# Shaping a nanobody against a cupin domain-containing protein

The target was a cupin domain-containing protein from Pseudomonadota: MTFETRLFDVGMDALRQSHLRNEQVFDLVPGQNKDIWQSFNAEGGVPFYPAPGSTLFRFFILSPPDEALTADDWEGIADQFFTQSGIEHCRVDTSRHPLMHATPTEDCVMLLSGHAQLILDKGEPVELRPFDVVRQRKTNHSWVNLGPGPAVFISLMHGVR

The starting binder was this nanobody, numbered sequentially rather than by an antibody scheme: QVKLQESGGGLVQPGESLTLSCAVSVRKSIIVGTGWYRQAPGKQREMVASIKIRGRTNYLDSVKGRFTVSRDNTKNTVKLQMNSLKPEDTAIYYCNARTFTPFTVQTYWGQGTQVTVSS

A model of the two together, with the target as the first chain:
């Protein structure tokens, strides 16, 4: 299953009148981040999160975890995930889930479709339904799709020091 | 994207050895497992050997002790060393890879390489 989103790029003409400059269509694919807009590209960011002072508008879609993956598989996956994403420094405590991470960002994340869990360092996992919003401040977490369909998220991330 | 290309098949006599190789082209995916499957004419494709992300291997009973799967992560290759080949090992051999992109698992197949063990 795939999803689409459209970006309507609006501007002003020489007479300061608003008009549509462009329309872009983006395909949203499970397992891939889709960065729709970023306020600026600056040093200090990585593909996974924006540089300090920059804002990133992103969709991400998660599939339900494959039940055939063993604990040993997950350990290998986690090691490669943090290395390939360039975020080894974000791996602060994965005791509750192999992919838990903390980025130097302040985020607002909304679940748009599906059913998901937010795992934190303490307490029960937070169950999320469509239109629930999570505000994060450099917090260690992981998202888990509870299934059966894709979990579609939109994220506004702001890089901080 | 993942692409797989097998090589090393051919015609051999019983008791001889072959090494199959699979070149794995991977971009921005985590390989969870790779393996070798085979399909003889008129039969279903069957798993022959697999190797998972942390090196755990699994083998079809009839090839244990004769076949060895190995992986070279620096060259992105998976090999199948086939010793003491028998006519029953005649088949098209396919490599596969299972990949992870959170949390999507996908399976990719090569085009296959023919192994023929004559009598």
């Amino acid at each position: 299953m795939t999803f689409e989103t459209r970006l309507f790029d609006v501007g002003m003409d020489a007479l300061r009148q608003s008009h549509l400059r462009n329309e872009q269509v983006f395909d949203l694919v499970p397992g891939q981040n889709k960065d729709i807009w970023q306020s600026f590209n600056a040093e200090g960011g990585v593909p996974f999160y924006p540089a300090p002072g920059s804002t990133l508008f992103r969709f991400f879609i998660l599939s339900p975890p494959d039940e055939a993956l063993t604990a040993d598989d997950w350990e290998g996956i986690a090691d490669q995930f943090f290395t390939q994403s360039g975020i080894e420094h974000c791996r602060v405590d994965t005791s509750r889930h192999p992919l838990m991470h903390a980025t130097p960002t302040e985020d607002c994340v909304m679940l748009l479709s599906g059913h998901a869990q937010l795992i934190l360092d303490k307490g029960e996992p937070v169950e999320l339904r469509p239109f629930d919003v999570v505000r994060q401040r450099k917090t260690n977490h992981s998202w888990v799709n509870l299934g059966p369909g894709p979990a579609v998220f939109i994220s506004l991330m702001h890089g901080v020091r | 994207q993942v692409k797989l290309q097998e090589s090393g098949g051919g015609l051999v006599q019983p008791g001889e050895s072959l090494t199959l190789s699979c070149a794995v082209s991977v971009r921005k995916s985590i390989i969870v497992g790779t393996g070798w499957y085979r399909q003889a004419p008129g039969k279903q494709r069957e798993m022959v050997a697999s190797i998972k992300i942390r090196g755990r291997t699994n083998y079809l009973d009839s090839v244990k002790g004769r076949f060895t799967v190995s992986r070279d992560n620096t060259k992105n290759t998976v090999k199948l060393q086939m010793n003491s080949l028998k006519p029953e090992d005649t088949a098209i051999y396919y490599c596969n890879a299972r990949t992870f992109t959170p949390f999507t698992v996908q399976t990719y197949w090569g085009q296959g390489t023919q192994v023929t063990v004559s009598s």

Everything we will discuss, structures and binding outcomes alike, was computed rather than measured.

The site combined a helical surface with neighboring loops. The binder's CDR1 lay against target Ile77 and Phe81, its CDR2 formed salt bridges with target Asp72, Asp73 and Glu75, and its CDR3 reached target Ser63, Trp74 and Leu99.

## 1. Binder positions 29 and 104

With p.Ser29Leu and p.Thr104Gly, predicted binding went up. In CDR1, the leucine only grazed the target, as the serine had. In CDR3, the threonine's hydrogen bond to target Ser63 became a backbone bond from glycine, whose small size may have suited that close approach. The pose shifted, and the pair became the running best.

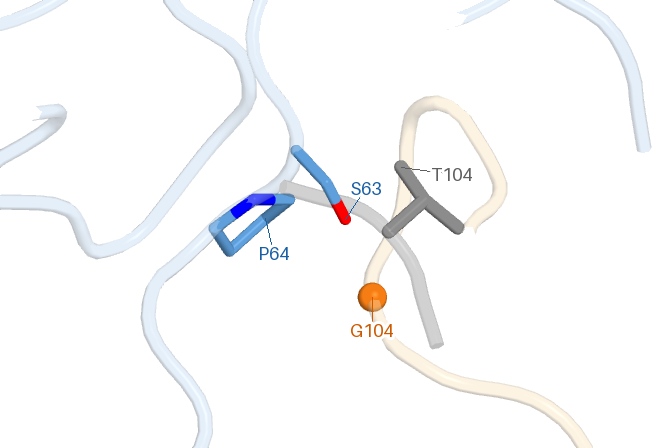
The p.Thr104Gly mutation beside target Ser63 and Pro64, with the old side chain gray, the new residue orange and target residues blue. Only one of the repeated predictions is pictured each time, with dashes for its possible hydrogen bonds; the discussion ignores those that don't recur across predictions.

## 2. Binder positions 102 and 103

Setting p.Pro102Gly and p.Phe103Gln against the running best, the predicted advantage went heavily to the running best. The proline had rested on target Phe3, Pro30 and Ile61, and the phenylalanine on the target's N-terminus. After a shift in pose, glycine merely brushed target Phe81, while glutamine hydrogen-bonded to target Asn33 and Ser63. Those bonds apparently could not repay the lost hydrophobic contact.

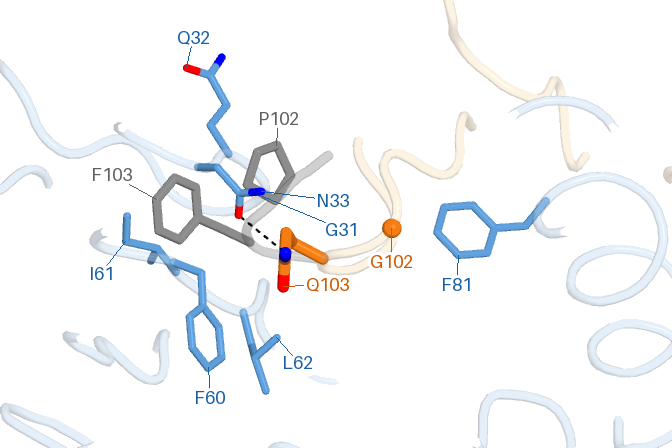
The p.Phe103Gln and p.Pro102Gly mutations with target Asn33, Leu62 and Phe81.

## 3. Binder positions 100 and 103

The model output for p.Phe100Trp with p.Phe103Gln was impaired binding. Tryptophan kept the phenylalanine's contacts with target Trp74 and Ile77 but traded Pro30, Ser63 and Leu69 for Phe81 and Leu99. Glutamine left the target's N-terminus for Pro30, Gly31 and Ser63. The pose moved, and neither mutation could be blamed alone.

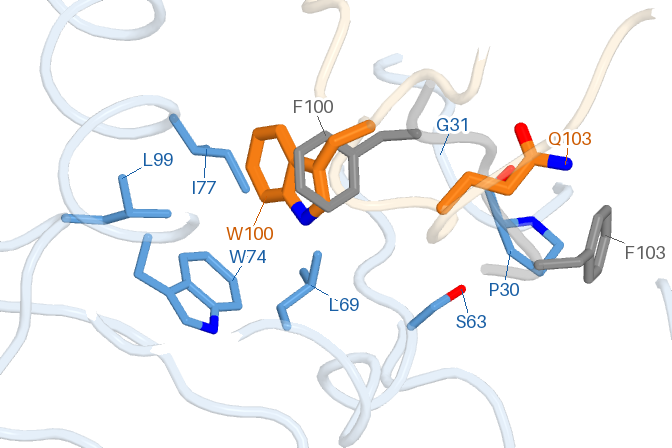
The p.Phe100Trp and p.Phe103Gln mutations with target Pro30, Ser63, Trp74 and Leu99.

## 4. Binder positions 30 and 100

Next came p.Ile30Trp with p.Phe100Trp, a large predicted regression from the running best. The model could not place this variant reliably. Both original side chains had touched target Ile77, so two bulky indole rings may have crowded the same patch.

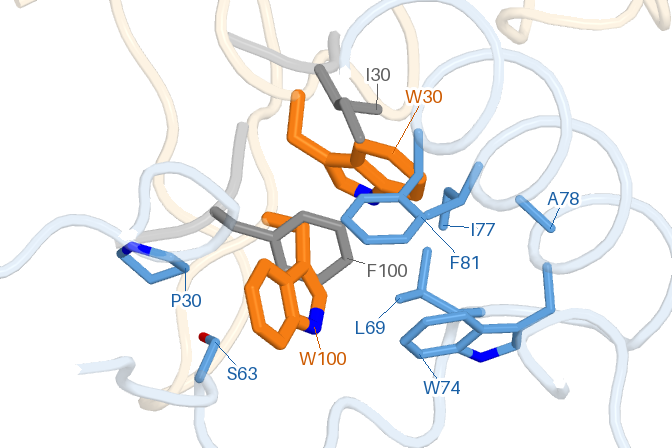
The p.Phe100Trp and p.Ile30Trp mutations laid onto the earlier pose, with target Trp74, Ile77 and Phe81.

## 5. Binder positions 32 and 54

Relative to the running best, p.Val32Tyr and p.Arg54His made the nanobody a far poorer predicted binder, with no dependable pose. The valine had fitted against target Leu69 and Ile77, where tyrosine may have been too large. Histidine, shorter and mostly neutral, was an unlikely substitute in the arginine's salt bridge with target Asp72.

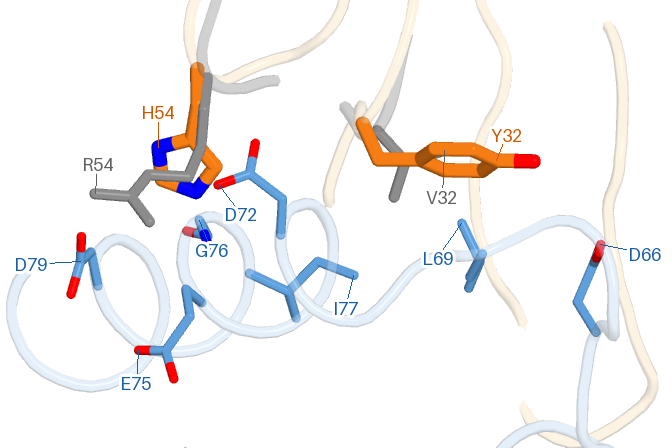
The p.Arg54His and p.Val32Tyr mutations laid onto the earlier pose, with target Leu69, Asp72 and Ile77.

## 6. Binder positions 102 and 105

With p.Pro102Gly and p.Val105Ile, predicted binding stayed about where it was. Glycine gave up the proline's contacts in a shifted pose, while isoleucine extended the valine's reach from target Asp66 to Leu69 and Trp74. Gain and loss perhaps canceled, and the running best stood.

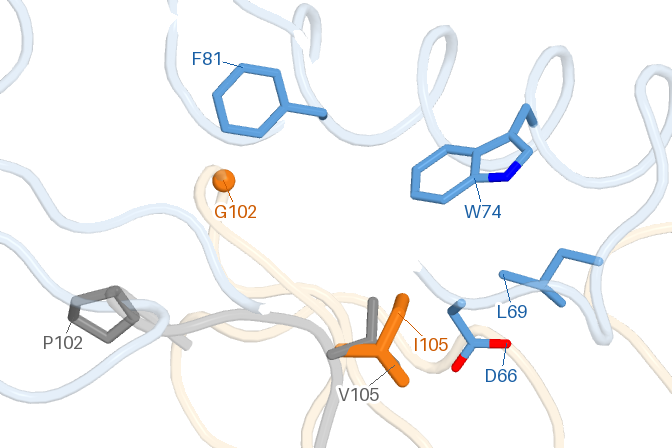
The p.Pro102Gly and p.Val105Ile mutations with target Asp66, Leu69, Trp74 and Phe81.

## 7. Binder positions 29 and 104

Between the variant carrying p.Leu29Ile and p.Gly104Glu and the running best, the prediction favored the running best. Position 29 remained peripheral. Glutamate still hydrogen-bonded to target Ser63, but the pose shifted and binder Phe100 lost target Pro30. A side chain at 104 may have displaced the loop.

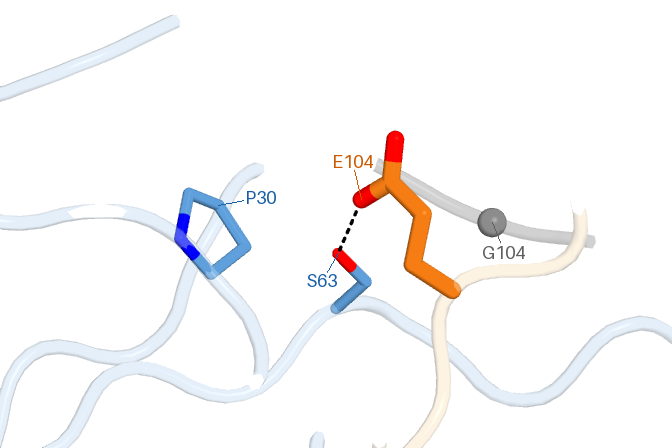
The p.Gly104Glu mutation with target Pro30 and Ser63.

## 8. Binder positions 27 and 29

For p.Arg27Ile with p.Leu29Pro, the model returned severely impaired binding and no trustworthy placement. The arginine had made a backbone hydrogen bond with target Gln32, which the leucine had lightly touched. Proline restricts the backbone and lacks an amide hydrogen, so it may have distorted this stretch of CDR1.

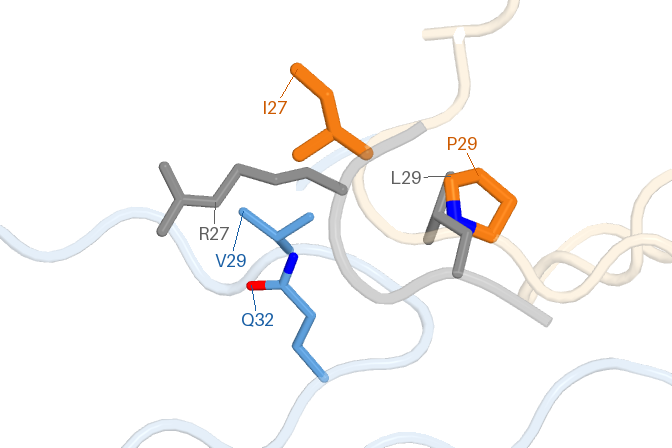
The p.Leu29Pro and p.Arg27Ile mutations with target Val29 and Gln32.

## 9. Binder positions 30 and 53

The pair p.Ile30Leu and p.Ile53Leu was a steep predicted step back, leaving the pose uncertain. Binder Ile30 had rested on target Ile77 and Phe81, and binder Ile53 along the helix from Asp73 to Gln80. Leucine is similarly hydrophobic but branches farther out, suggesting that shape mattered at one or both positions.

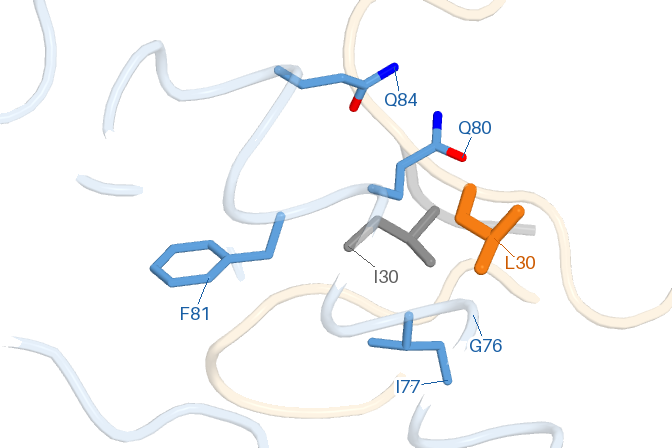
The p.Ile30Leu mutation with target Ile77, Gln80 and Phe81.

## 10. Binder positions 28 and 103

Compared with the running best, p.Lys28Asp and p.Phe103Gln made the nanobody a better predicted binder. Aspartate lost the lysine's backbone bond to target Gln32, although binder Leu29 now settled against that residue. Glutamine replaced broad aromatic contact at the target's N-terminus with a contact and hydrogen bond to Met1. These contacts did not clearly explain the gain, but both mutations were carried forward.

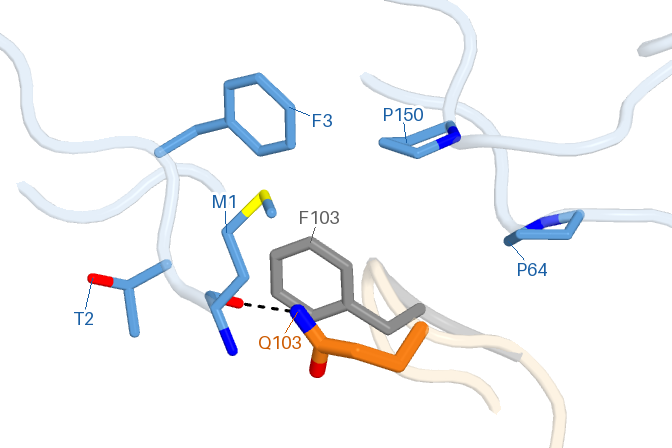
The p.Phe103Gln mutation with target Met1, Thr2, Phe3 and Pro150.

## 11. Binder positions 102 and 103

With p.Pro102Leu and p.Gln103Leu, predicted binding went down. Leucine at 102 kept the proline's partners and added target Met1, Thr2 and Pro150. Leucine at 103 lost the hydrogen bond to target Met1 and only skimmed Pro64. The extra hydrophobic contact seemingly did not compensate.

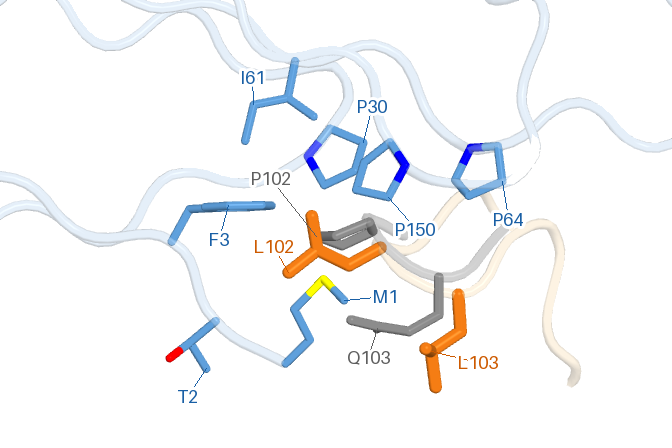
The p.Pro102Leu and p.Gln103Leu mutations with target Met1, Phe3, Ile61 and Pro64.

## 12. Binder positions 100, 102 and 106

Weighing p.Phe100Trp, p.Pro102Gly and p.Gln106Glu against the running best, the predicted advantage went to the variant, which took its place. Tryptophan sat among target Trp74, Ile77, Phe81 and Leu99, a hydrophobic cluster suited to a broad ring. Glycine surrendered the proline's contacts, and position 106 made no lasting contact before or after.

Nearby, binder Thr101 gained backbone pairing with target Gly31, and binder Arg98 a salt bridge with target Glu67. Glycine's flexibility may have let CDR3 settle around the tryptophan. Since both mutations had appeared in unsuccessful variants, the combination seemed to matter.

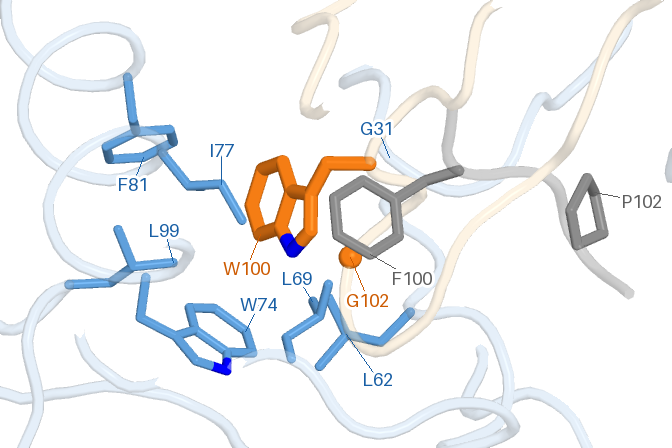
The p.Phe100Trp and p.Pro102Gly mutations with target Gly31, Trp74, Ile77, Phe81 and Leu99.

## 13. Binder positions 102 and 104

The model's verdict on p.Gly102Ser with p.Gly104Pro was greatly impaired binding, without a credible pose. Both glycines had lain beside target Ser63, with Gly104 bonding to it through the backbone. Serine added bulk and proline added rigidity, either of which might have disrupted the loop.

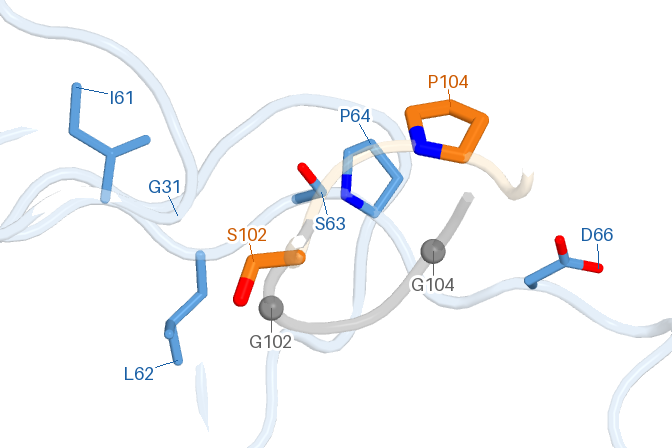
The p.Gly102Ser and p.Gly104Pro mutations with target Gly31, Leu62 and Ser63.

## 14. Binder positions 101 and 104

Then came p.Thr101Asn with p.Gly104Asn, a major predicted regression. The threonine had touched target Pro30 and hydrogen-bonded to Gly31 and Ser63; its replacement only rested on Gly31. Asparagine at 104 still bonded to target Ser63, but CDR1 lost its hold on target Gln32. Polarity alone apparently could not reproduce the original geometry.

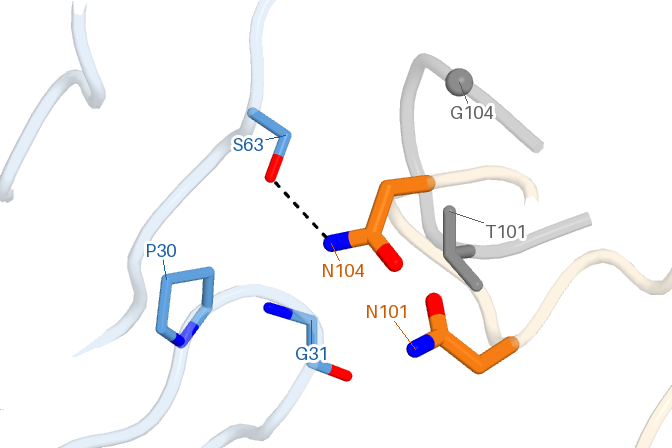
The p.Thr101Asn and p.Gly104Asn mutations with target Pro30, Gly31 and Ser63.

## 15. Binder positions 101, 103 and 105

Together, p.Thr101Ser, p.Gln103Glu and p.Val105Gly made the nanobody a much poorer predicted binder than the running best. Serine lost the threonine's hydrogen bonds despite keeping a hydroxyl. Glutamine had by now been bonding to target Ser63 and the backbone of Asn145; glutamate, lacking a side-chain donor, kept neither bond. Glycine lost the valine's contact with target Leu69.

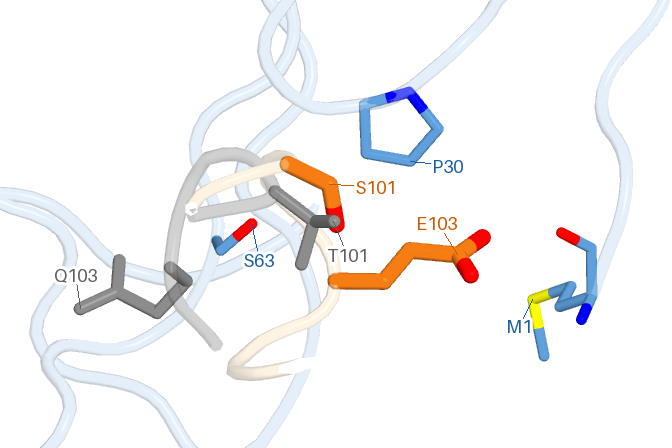
The p.Gln103Glu and p.Thr101Ser mutations with target Met1, Pro30 and Ser63.

## 16. Binder positions 53, 98 and 102

With p.Ile53Thr, p.Arg98Thr and p.Gly102Ala, predicted binding fell sharply. Threonine at 53 scarcely reached the helix that isoleucine had covered, and threonine at 98 lost the salt bridge to target Glu67. Alanine gained contact with target Leu62 and backbone bonds to Ser63, but in a shifted pose, and the losses presumably outweighed these gains.

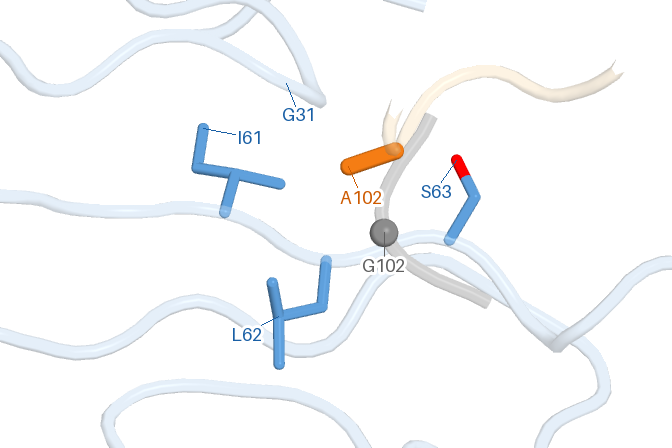
The p.Gly102Ala mutation with target Gly31, Leu62 and Ser63.

## 17. Binder positions 30, 53 and 102

Comparing p.Ile30Thr, p.Ile53Tyr and p.Gly102Tyr with the running best, the prediction strongly favored the running best. Threonine kept target Ile77 but lost Gln80 and Phe81, while tyrosine at 53 lost target Ile77. Tyrosine at 102 leaned on target Gly31, and its bulk may have contributed to a pose shift that broke CDR1's bonds to target Gln32.

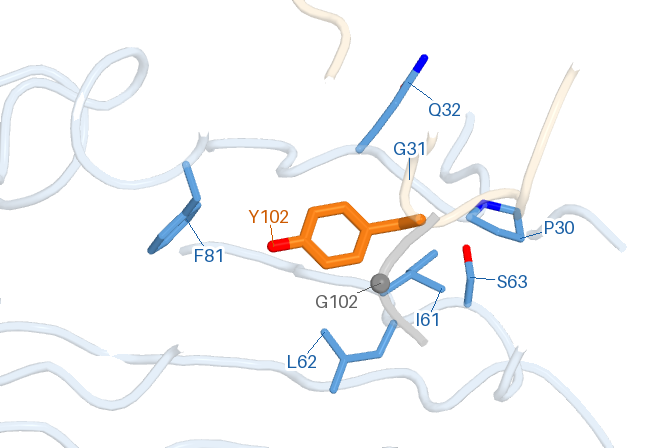
The p.Gly102Tyr mutation with target Pro30, Gly31 and Ser63.

## What this target wants

The overall best was variant 12, which included the mutations from variants 1 and 10. It had a confidently modelled interface and far better predicted binding than the start: QVKLQESGGGLVQPGESLTLSCAVSVRDLIIVGTGWYRQAPGKQREMVASIKIRGRTNYLDSVKGRFTVSRDNTKNTVKLQMNSLKPEDTAIYYCNARTWTGQGVETYWGQGTQVTVSS

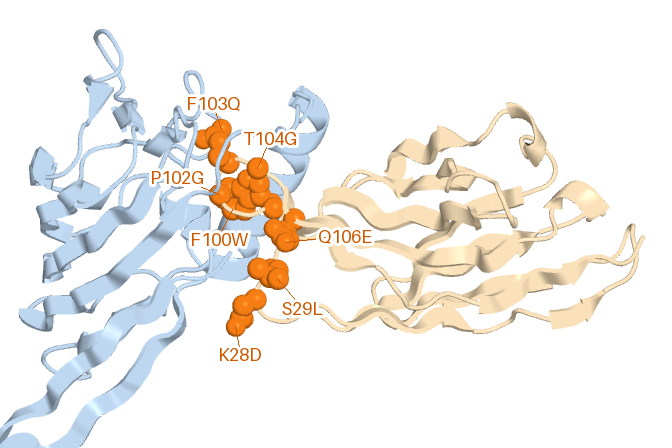
The whole final complex, with the target pale blue, the binder pale orange and side chains that differ from the start as orange spheres.

Because mutations always came in groups, single-position lessons remained inferences. The predictions favored a hydrophobic center around target Ile77, with binder isoleucines at 30 and 53, a compact valine at 32, and tryptophan at 100 when accompanied by Gly102 and Glu106. At the acidic rim, they favored positive charge: binder Lys52 facing target Asp73, Arg54 facing target Asp72 and Asp79, and Arg98 facing target Glu67.

Along the target's loops, they favored close hydrogen bonding. Binder Arg27 and Asp28 held target Gln32 through backbone bonds, supported by Leu29. Binder Thr101, Gln103 and Gly104 converged on target Ser63, while binder Val105 covered target Leu69.

The predictions argued against replacing binder Ile30, Ile53 or Thr101 even with close relatives, removing the arginine salt bridges, introducing proline at 29 or 104, or adding side chains to the glycines at 102 and 104.